Engineer: The target is a NUDIX hydrolase from Actinomycetes, possibly just one domain of it, and the binder is an 84-residue minibinder.

Target sequence: MTWPTVLGVDGCRGGWVGVRLGDPTPTAYVAPTIGELVEAAGPGLECVGIDMPIGLPDDGPREAERLVRALLGRRRSTVFSTLVREAYAAPSYAAGQLVQRAATGTGFSQQSWGLRHKILEVDAWVRGGVPVRVVEMHPETSFAVMLGEPVAEGKKTPEGRQARRTALRDAGIEPPERPRGGVGEDDLLDACAVAWTAARVVRGEARSHPEVPEMFSDGWPAAIWA

Starting binder: MSKSLKGRKVTAILKQKGDIIEITIIKGDREYEYEFDLKKRTLRVLYYEPFRNLYPPVTMKDVKSIEDVKKVLKRQYPGITIIE

Computed backbone of the complex, before any changes:
């Protein structure tokens, strides 16, 4: 079947990995920055899906996380908290915790904090004006929609990686060769799942979580699409 | 503990102009605009230039009237005040 021209993006140690669909075979790319990745992926992209929060809240949690956690059940721990915008400006984890708790009443995990640089990179990139449709996605949610239920096995196990490869192949995506430069197999498979969802956005098949994308003071819509 | 309850009140102002339902969501001192197209059955997020029209529309095939739009908003924002 013919795919629309899309890019699915996930973070990795080398920066960002992207999987392009729309050509006879999928192609993977890696780059240090999101802008460089999208340029490397080439022209004609109808949608770029990214596994990173887009649209940062002012004073509370985002509905996107709550709704997606409810969908994922046993895989809900794969959904990290998105901090309020001001907390990302904090000079340390401890200072960020104070800002977040003051704004929302709750703290966040080291994993959520660990995403801060990539979150802020994407935030700056989209707010600077992008010439392409950009949408937030979540790979485990993409797989859950693909299969009709969350994947039972964790993505770091051999069984979990095989389950995800099988799901992608059954959906018509042969995962491309993993690029060199800090890209794990799970990062590549996640980028494939995001690309699958990006194609659904182009075809009008994807769903927004929440149904009415939230808006915050930064003016960028906030929702996870699957 | 649940600390940030202040400012969680959400009000929607809905105005139907033919096949378009204009939706204004008010959260605290901020307003956010959407449009629902009854012919296409799509929700569009409206935001400042230059980003207008890049965000994908949300297809809601079962939303056929302003009353259905109200149901979506009540589902998403329990306790929402809706003004026509």
């Amino acid at each position: 079947m013919t795919w629309p021209t899309v890019l699915g993006v996930d973070g990795c140690r080398g920066g960002w990995v992207g999987v392009r669909l729309g050509d006879p075979t999928p192609t993977a790319y890696v780059a240090p920055t999101i802008g460089e990745l999208v340029e490397a992926a080439g022209p004609g992209l109808e949608c770029v899906g990214i596994d990173m929060p887009i649209g940062l809240p002012d004073d509370g949690p985002r509905e996107a996380e709550r709704l997606v956690r409810a969908l994922l059940g046993r895989r809900r721990s794969t959904v990290f908290s998105t901090l309020v915008r001001e907390a990302y400006a904090a000079p340390s984890y401890a200072a960020g915790q104070l800002v977040q708790r003051a704004a929302t009443g709750t703290g966040f995990s080291q994993q959520s904090w660990g995403l801060r640089h990539k979150i802020l990179e994407v935030d700056a990139w989209v707010r600077g004006g992008v010439p392409v449709r950009v949408v937030e996605m979540h790979p485990e949610t993409s797989f859950a929609v693909m299969l009709g239920e969350p994947v039972a096995e964790g993505k770091k196990t051999p069984e979990g990686r095989q389950a995800r490869r099988t799901a992608l192949r059954d959906a018509g995506i042969e995962p491309p060769e993993r690029p060199r430069g800090g890209v794990g197999e799970d990062d590549l498979l996640d980028a494939c799942a995001v690309a699958w969802t990006a194609a659904r956005v182009v075809r009008g098949e994807a769903r927004s979580h929440p149904e009415v994308p939230e808006m915050f003071s930064d003016g960028w819509p906030a929702a996870i699409w699957a | 503990m649940s600390k940030s309850l202040k400012g969680r009140k959400v009000t929607a102002i809905l105005k139907q102009k033919g096949d378009i339902i204009e939706i204004t969501i008010i959260k605290g001192d901020r307003e956010y605009e959407y449009e629902f197209d009854l012919k296409k059955r799509t929700l569009r997020v409206l935001y400042y230039e230059p980003f207008r029209n890049l965000y994908p529309p949300v297809t809601m095939k079962d939303v056929k009237s302003i009353e259905d739009v109200k149901k979506v908003l009540k589902r998403q924002y329990p306790g929402i005040t809706i003004i026509e």

Where does the binder sit?

Analyst: Along the target's long loop from P210 to P221, across neighboring strands bearing V135 and W225, and up to the helix holding R127. Every structure and binding outcome here comes from computation, not measurement.

Engineer: I'm tempted to drop P56R from the panel. Would that mean missing a better binder?

Analyst: No, predicted binding falls sharply. The binder's loop residue P56 rests on target R133, V135, V201 and W225. With arginine, no reliable pose emerges. A long, positive side chain probably suits neither that greasy patch nor the neighboring arginine.

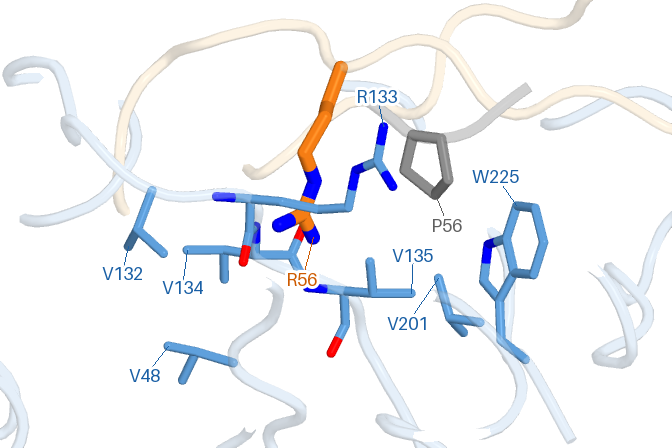
P56R overlaid on the earlier pose near target R133, V135, V201 and W225, with the old side chain gray, the new one orange and target residues blue. Dashes in these pictures mark polar contacts in a single prediction; the discussion ignores those that don't recur across predictions.

Engineer: With Y32D/V58A, does the binder become less sticky?

Analyst: Yes, far less in the prediction. Binder Y32, on strand 3, lies against target M215 and F216, while V58, in a loop, meets target S208, P213 and W225. The mutant has no dependable pose. Both edits remove nonpolar surface, so either could be responsible.

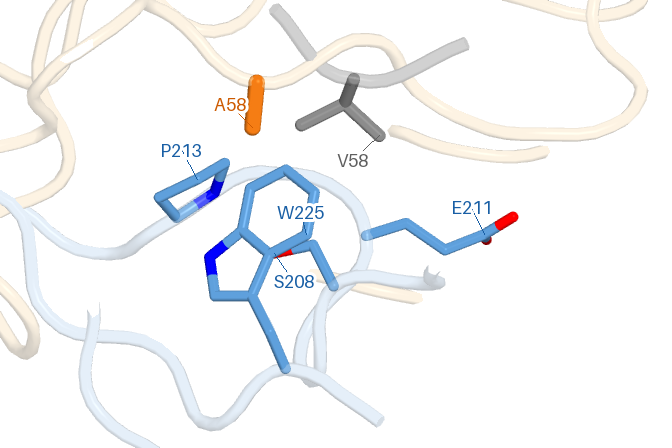
V58A overlaid on the earlier pose near target S208, P213 and W225.

Engineer: Would you expect Y48S/F51A to loosen the hold?

Analyst: No, I expect it to tighten, and this becomes the working design. Binder Y48, in a loop, has no steady contact, whereas serine hydrogen-bonds to the backbone of target G219. On helix 1, F51 touches target V126, R127, G129 and W220, while alanine only grazes W220. The new bond or relief from crowding may explain the gain, but the two edits can't be separated.

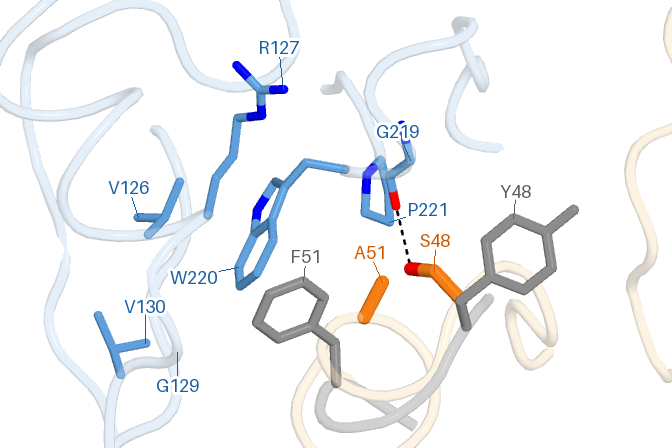
Y48S/F51A near target R127, G219 and W220.

Engineer: Claim: P56I/V58F binds better than the working design. Agree or disagree?

Analyst: Disagree; it is predicted to bind much worse. Isoleucine leaves the proline's patch for target W220, and phenylalanine adds target P221 to the valine's contacts. The pose shifts, and binder L54 loses its backbone bond to target R133. Both new residues are hydrophobic, so shape probably matters in this loop.

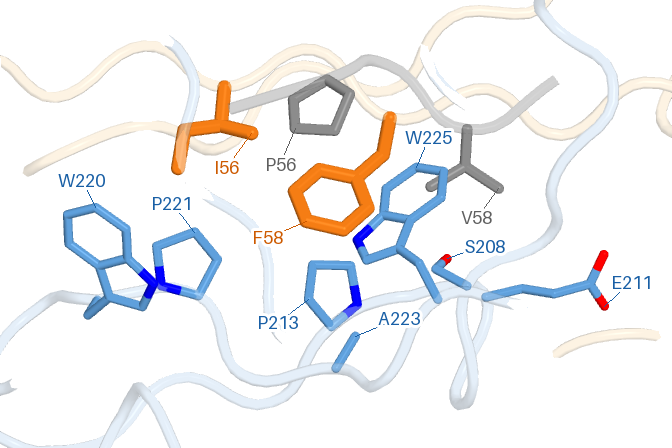
P56I/V58F near target P213, W220, P221 and W225.

Engineer: Assess whether K27H/Y55F damages binding.

Analyst: It does; modelled binding suffers. On binder strand 2, histidine gives up K27's salt bridge to target E214. In the loop, phenylalanine keeps Y55's packing against target P213, P221 and W225 and adds V135, but lacks the hydroxyl to hydrogen-bond with W225. Either lost polar link could account for it.

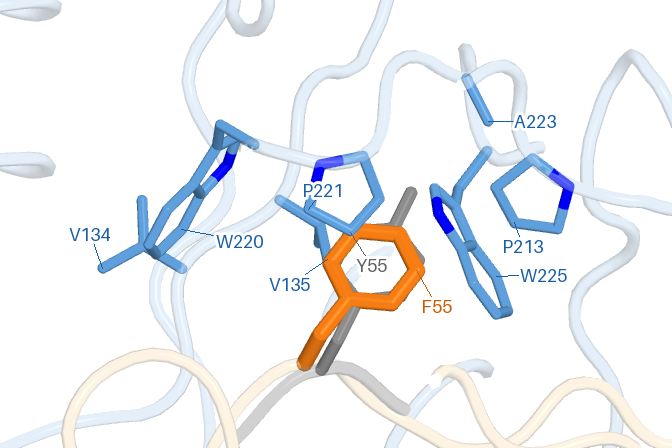
Y55F near target V135, P213, P221 and W225.

Engineer: Predict the direction in which Y32M shifts affinity.

Analyst: Neither; predicted affinity holds, so the tyrosine stays. Methionine still covers target M215 but misses F216. Binder R30 picks up F216 and the M215 backbone while losing its salt bridge to target D58. An aromatic ring seems optional at 32.

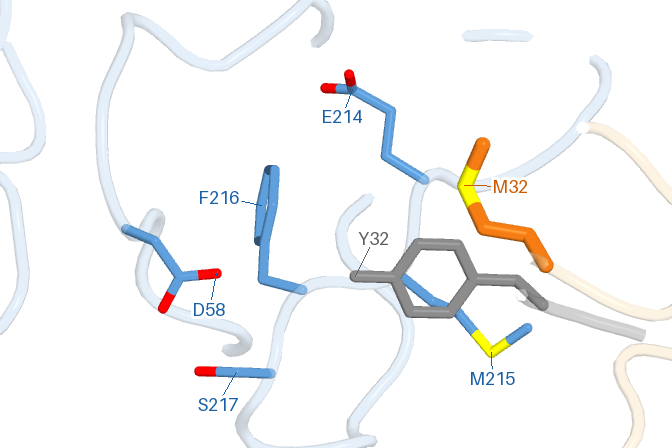
Y32M near target M215 and F216.

Engineer: If I leave out Y47W/Y55Q, do I miss a better binder?

Analyst: No, computed binding declines. At binder loop position 47, tryptophan trades target M215 and G219 for P221. Glutamine at 55 keeps the tyrosine's partners, including the bond to target W225. The cost may lie in the changed packing at 47 or the missing ring at 55; the contacts don't settle it.

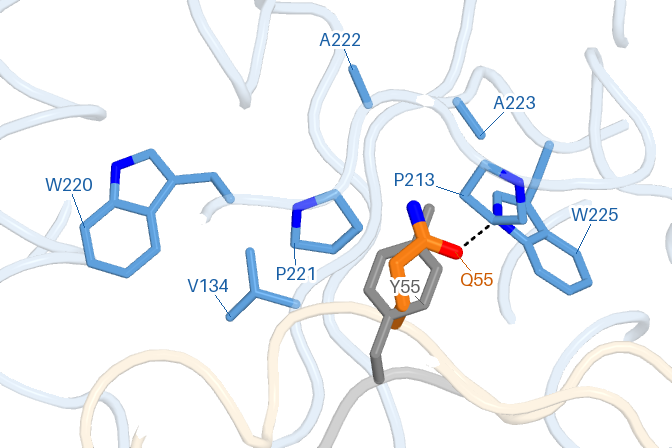
Y55Q near target P213, P221 and W225.

Engineer: Does L54S make the binder less sticky?

Analyst: No, it is predicted to be stickier, and it joins the working design. On binder helix 1, leucine leans on target V132 and makes a backbone bond to R133. Serine instead hydrogen-bonds to the backbone of target V130 and V132, pairs its own backbone with V134, and touches W220. Binder Y55 also gains target V135. A small hydroxyl side chain apparently reaches backbone groups that leucine cannot use.

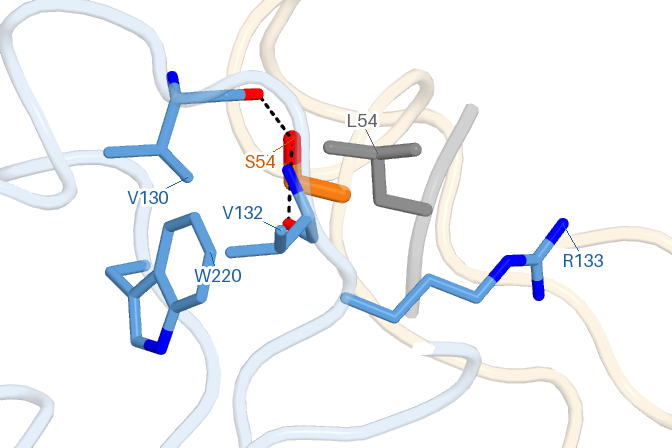
L54S near target V130, V132, R133 and W220.

Engineer: Would V45I/S54D loosen the hold?

Analyst: Yes, the modelled hold loosens. Isoleucine on binder strand 4 adds target P213 to the valine's M215 and P221. Aspartate swaps the serine's network for a backbone bond to target R133, the pose moves, and binder S48 lets go of target G219. I suspect the aspartate, which cannot donate hydrogen bonds as a hydroxyl does, though it isn't tested alone.

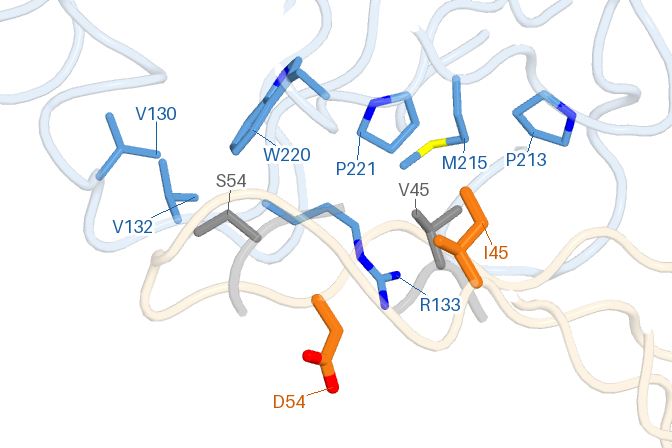
V45I/S54D near target V132, R133, P213 and M215.

Engineer: Claim: S4N improves on the working design. Agree?

Analyst: Disagree; the predictions are about equal, so it isn't adopted. Neither residue makes steady target contact from this binder loop. Binder R30 again loses target D58 at no evident cost, suggesting that salt bridge matters little.

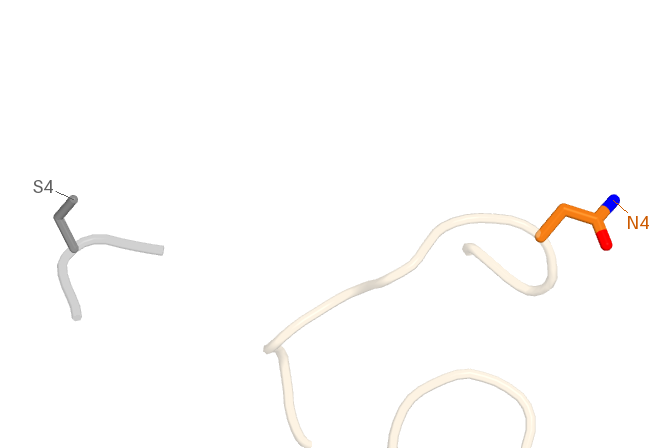
S4N, with the earlier binder overlaid on the new pose and no target residue close enough to draw.

Engineer: Assess whether K61R harms binding.

Analyst: It doesn't; computed binding is stable, and the lysine stays. From its binder loop, K61 only brushes target G204, while arginine hydrogen-bonds to that residue's backbone. Such a peripheral bond may be worth little against competing water.

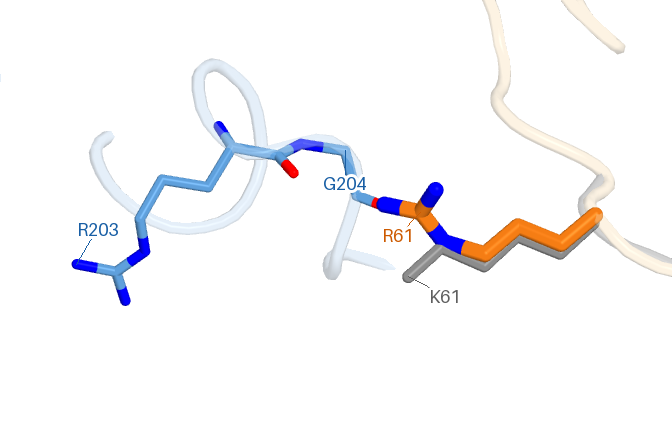
K61R near target R203 and G204.

Engineer: Which way does M1L shift affinity?

Analyst: Neither way in the prediction, so it isn't carried forward. At the binder's N-terminus, neither methionine nor leucine steadily engages the target.

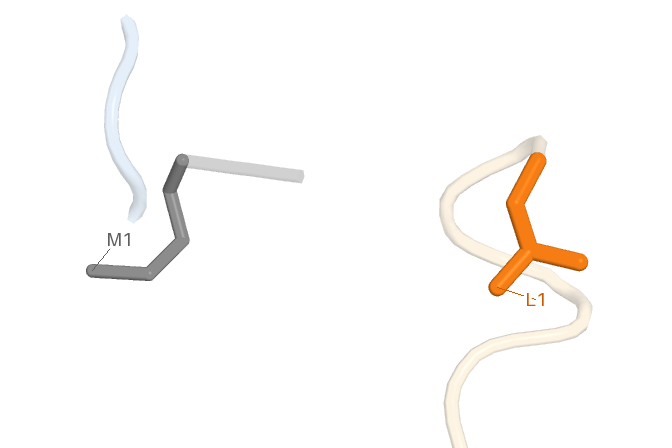
M1L, with the earlier binder overlaid on the new pose and no target residue within drawing range.

Engineer: I'm tempted to skip Y55E. Would I miss a better binder?

Analyst: No, predicted binding drops steeply. Binder Y55 now nestles among target V135, P213, W220, P221 and W225 and hydrogen-bonds to W225. Glutamate retains only P221, and binder S48 loses target G219. This lone edit shows how much rides on 55, probably because a charge is poorly accommodated in so nonpolar a pocket.

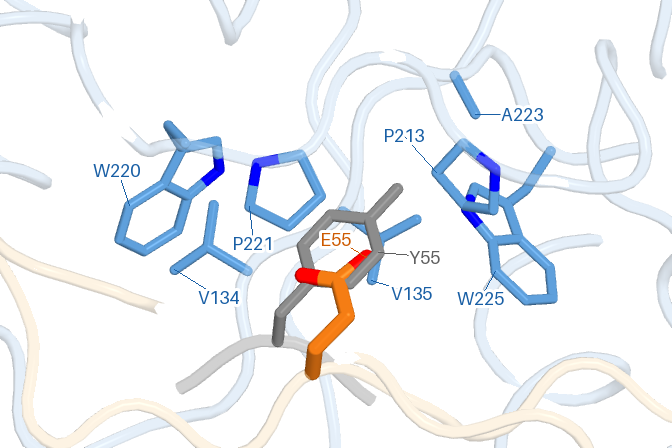
Y55E near target V135, P213, W220, P221 and W225.

Engineer: With S54F/Q76R, is the binder less sticky?

Analyst: Yes, by the prediction. Phenylalanine forfeits the serine's hydrogen bonds and merely skims target R133. On binder helix 2, arginine preserves Q76's packing with target P210 and V212 and its bond to the V212 backbone. That points toward bulk at 54 as the problem, without proving it.

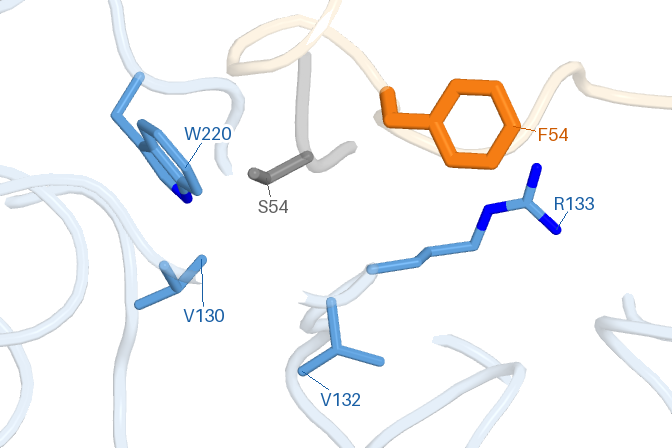
S54F near target V130, V132, R133 and W220.

Engineer: Would you expect I25F/Y34I to weaken the hold?

Analyst: Yes, I expect it to weaken. On binder strand 2, I25 hardly reaches target V212, and phenylalanine meets M215 instead. On strand 3, isoleucine keeps target M215 but loses Y34's contact with V212 and its hydrogen bond to the P213 backbone. The new packing plausibly fails to repay that loss, though the edits are tested together.

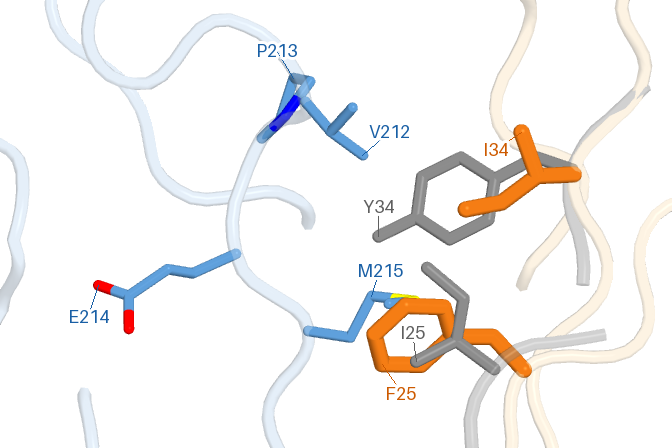
I25F/Y34I near target V212, P213 and M215.

Engineer: Claim: P50Q binds better than the working design. Agree or disagree?

Analyst: Disagree; modelled binding is about equal, so the proline remains. On binder helix 1, P50 sits against target R127 and W220. Glutamine keeps W220 and hydrogen-bonds to the R127 backbone, apparently an even trade.

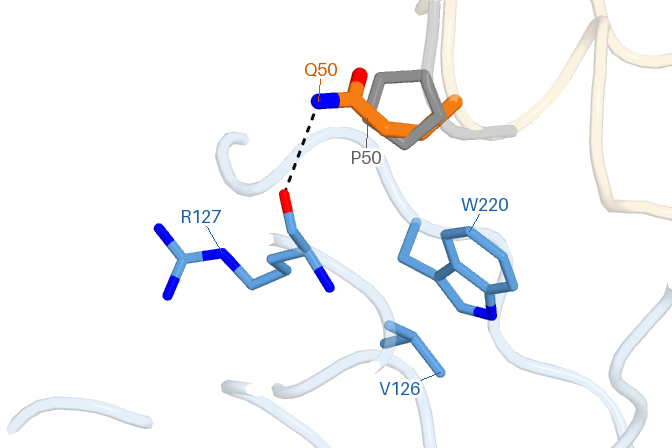
P50Q near target V126, R127 and W220.

Engineer: Assess whether P56D damages binding.

Analyst: It does, severely in the prediction. Aspartate forms a salt bridge with target R133 but abandons V135, V201 and W225, and binder S54 loses its bond to target V130. With arginine also faring badly here, the proline's compact, nonpolar ring and backbone rigidity seem to matter more than charge pairing.

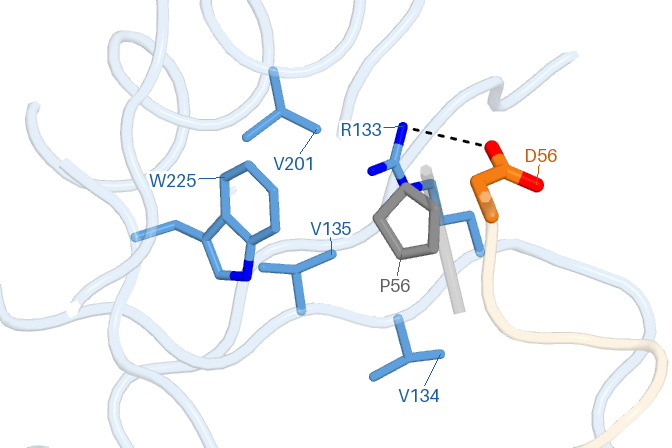
P56D near target R133, V135, V201 and W225.

Engineer: Predict how K61P shifts affinity.

Analyst: Computed affinity is about unchanged, so it isn't adopted. Proline exchanges the lysine's glancing touch on target G204 for packing against R207. This binder loop position seems tolerant.

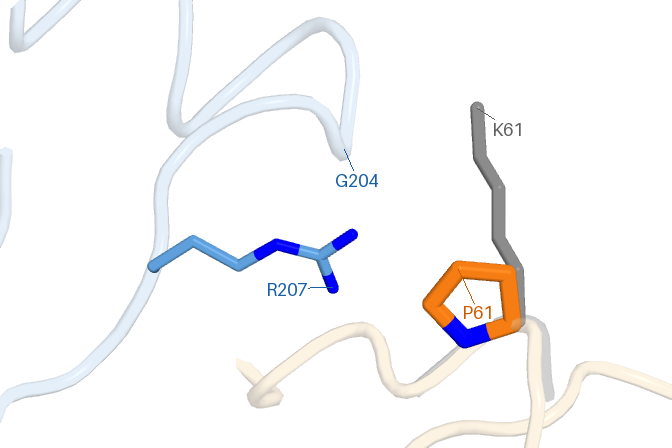
K61P near target G204 and R207.

Engineer: Which design comes out best overall?

Analyst: The one carrying Y48S/F51A/L54S. It is predicted to bind better than the start, with a confidently modelled interface.

Final binder: MSKSLKGRKVTAILKQKGDIIEITIIKGDREYEYEFDLKKRTLRVLYSEPARNSYPPVTMKDVKSIEDVKKVLKRQYPGITIIE

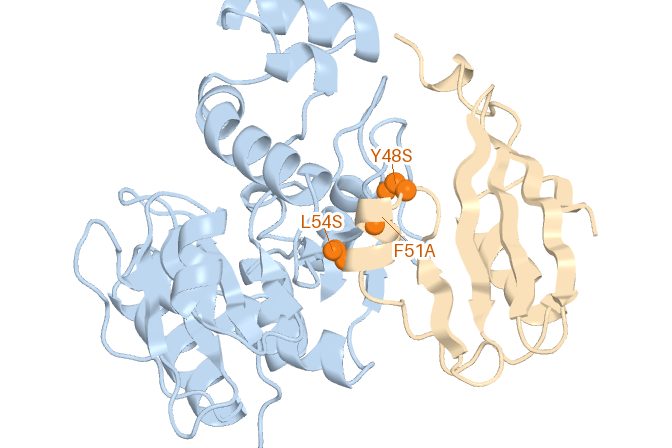
The whole final complex, with the target pale blue, the binder pale orange and side chains that differ from the start as orange spheres.

Engineer: So what does this target want from a binder?

Analyst: The predictions favor tyrosine at binder position 55 and proline at 56, covering the nonpolar surface around target V135 and W225, with valine alongside at 58. At 54 they favor a small hydrogen-bond donor, serine, facing the target backbone at V130 and V132. Serine at 48 and alanine at 51 are favored as a pair.

Along the target's long loop, they support keeping binder Y34 and Y47 against M215 and K27 near E214, though that evidence comes from paired edits. Binder positions 1, 4, 32, 50 and 61 tolerate the replacements tried. Avoid charged side chains at 55 and 56, and probably bulk or negative charge at 54 and larger residues at 56 and 58 together. An added salt bridge or peripheral hydrogen bond does not by itself raise predicted affinity.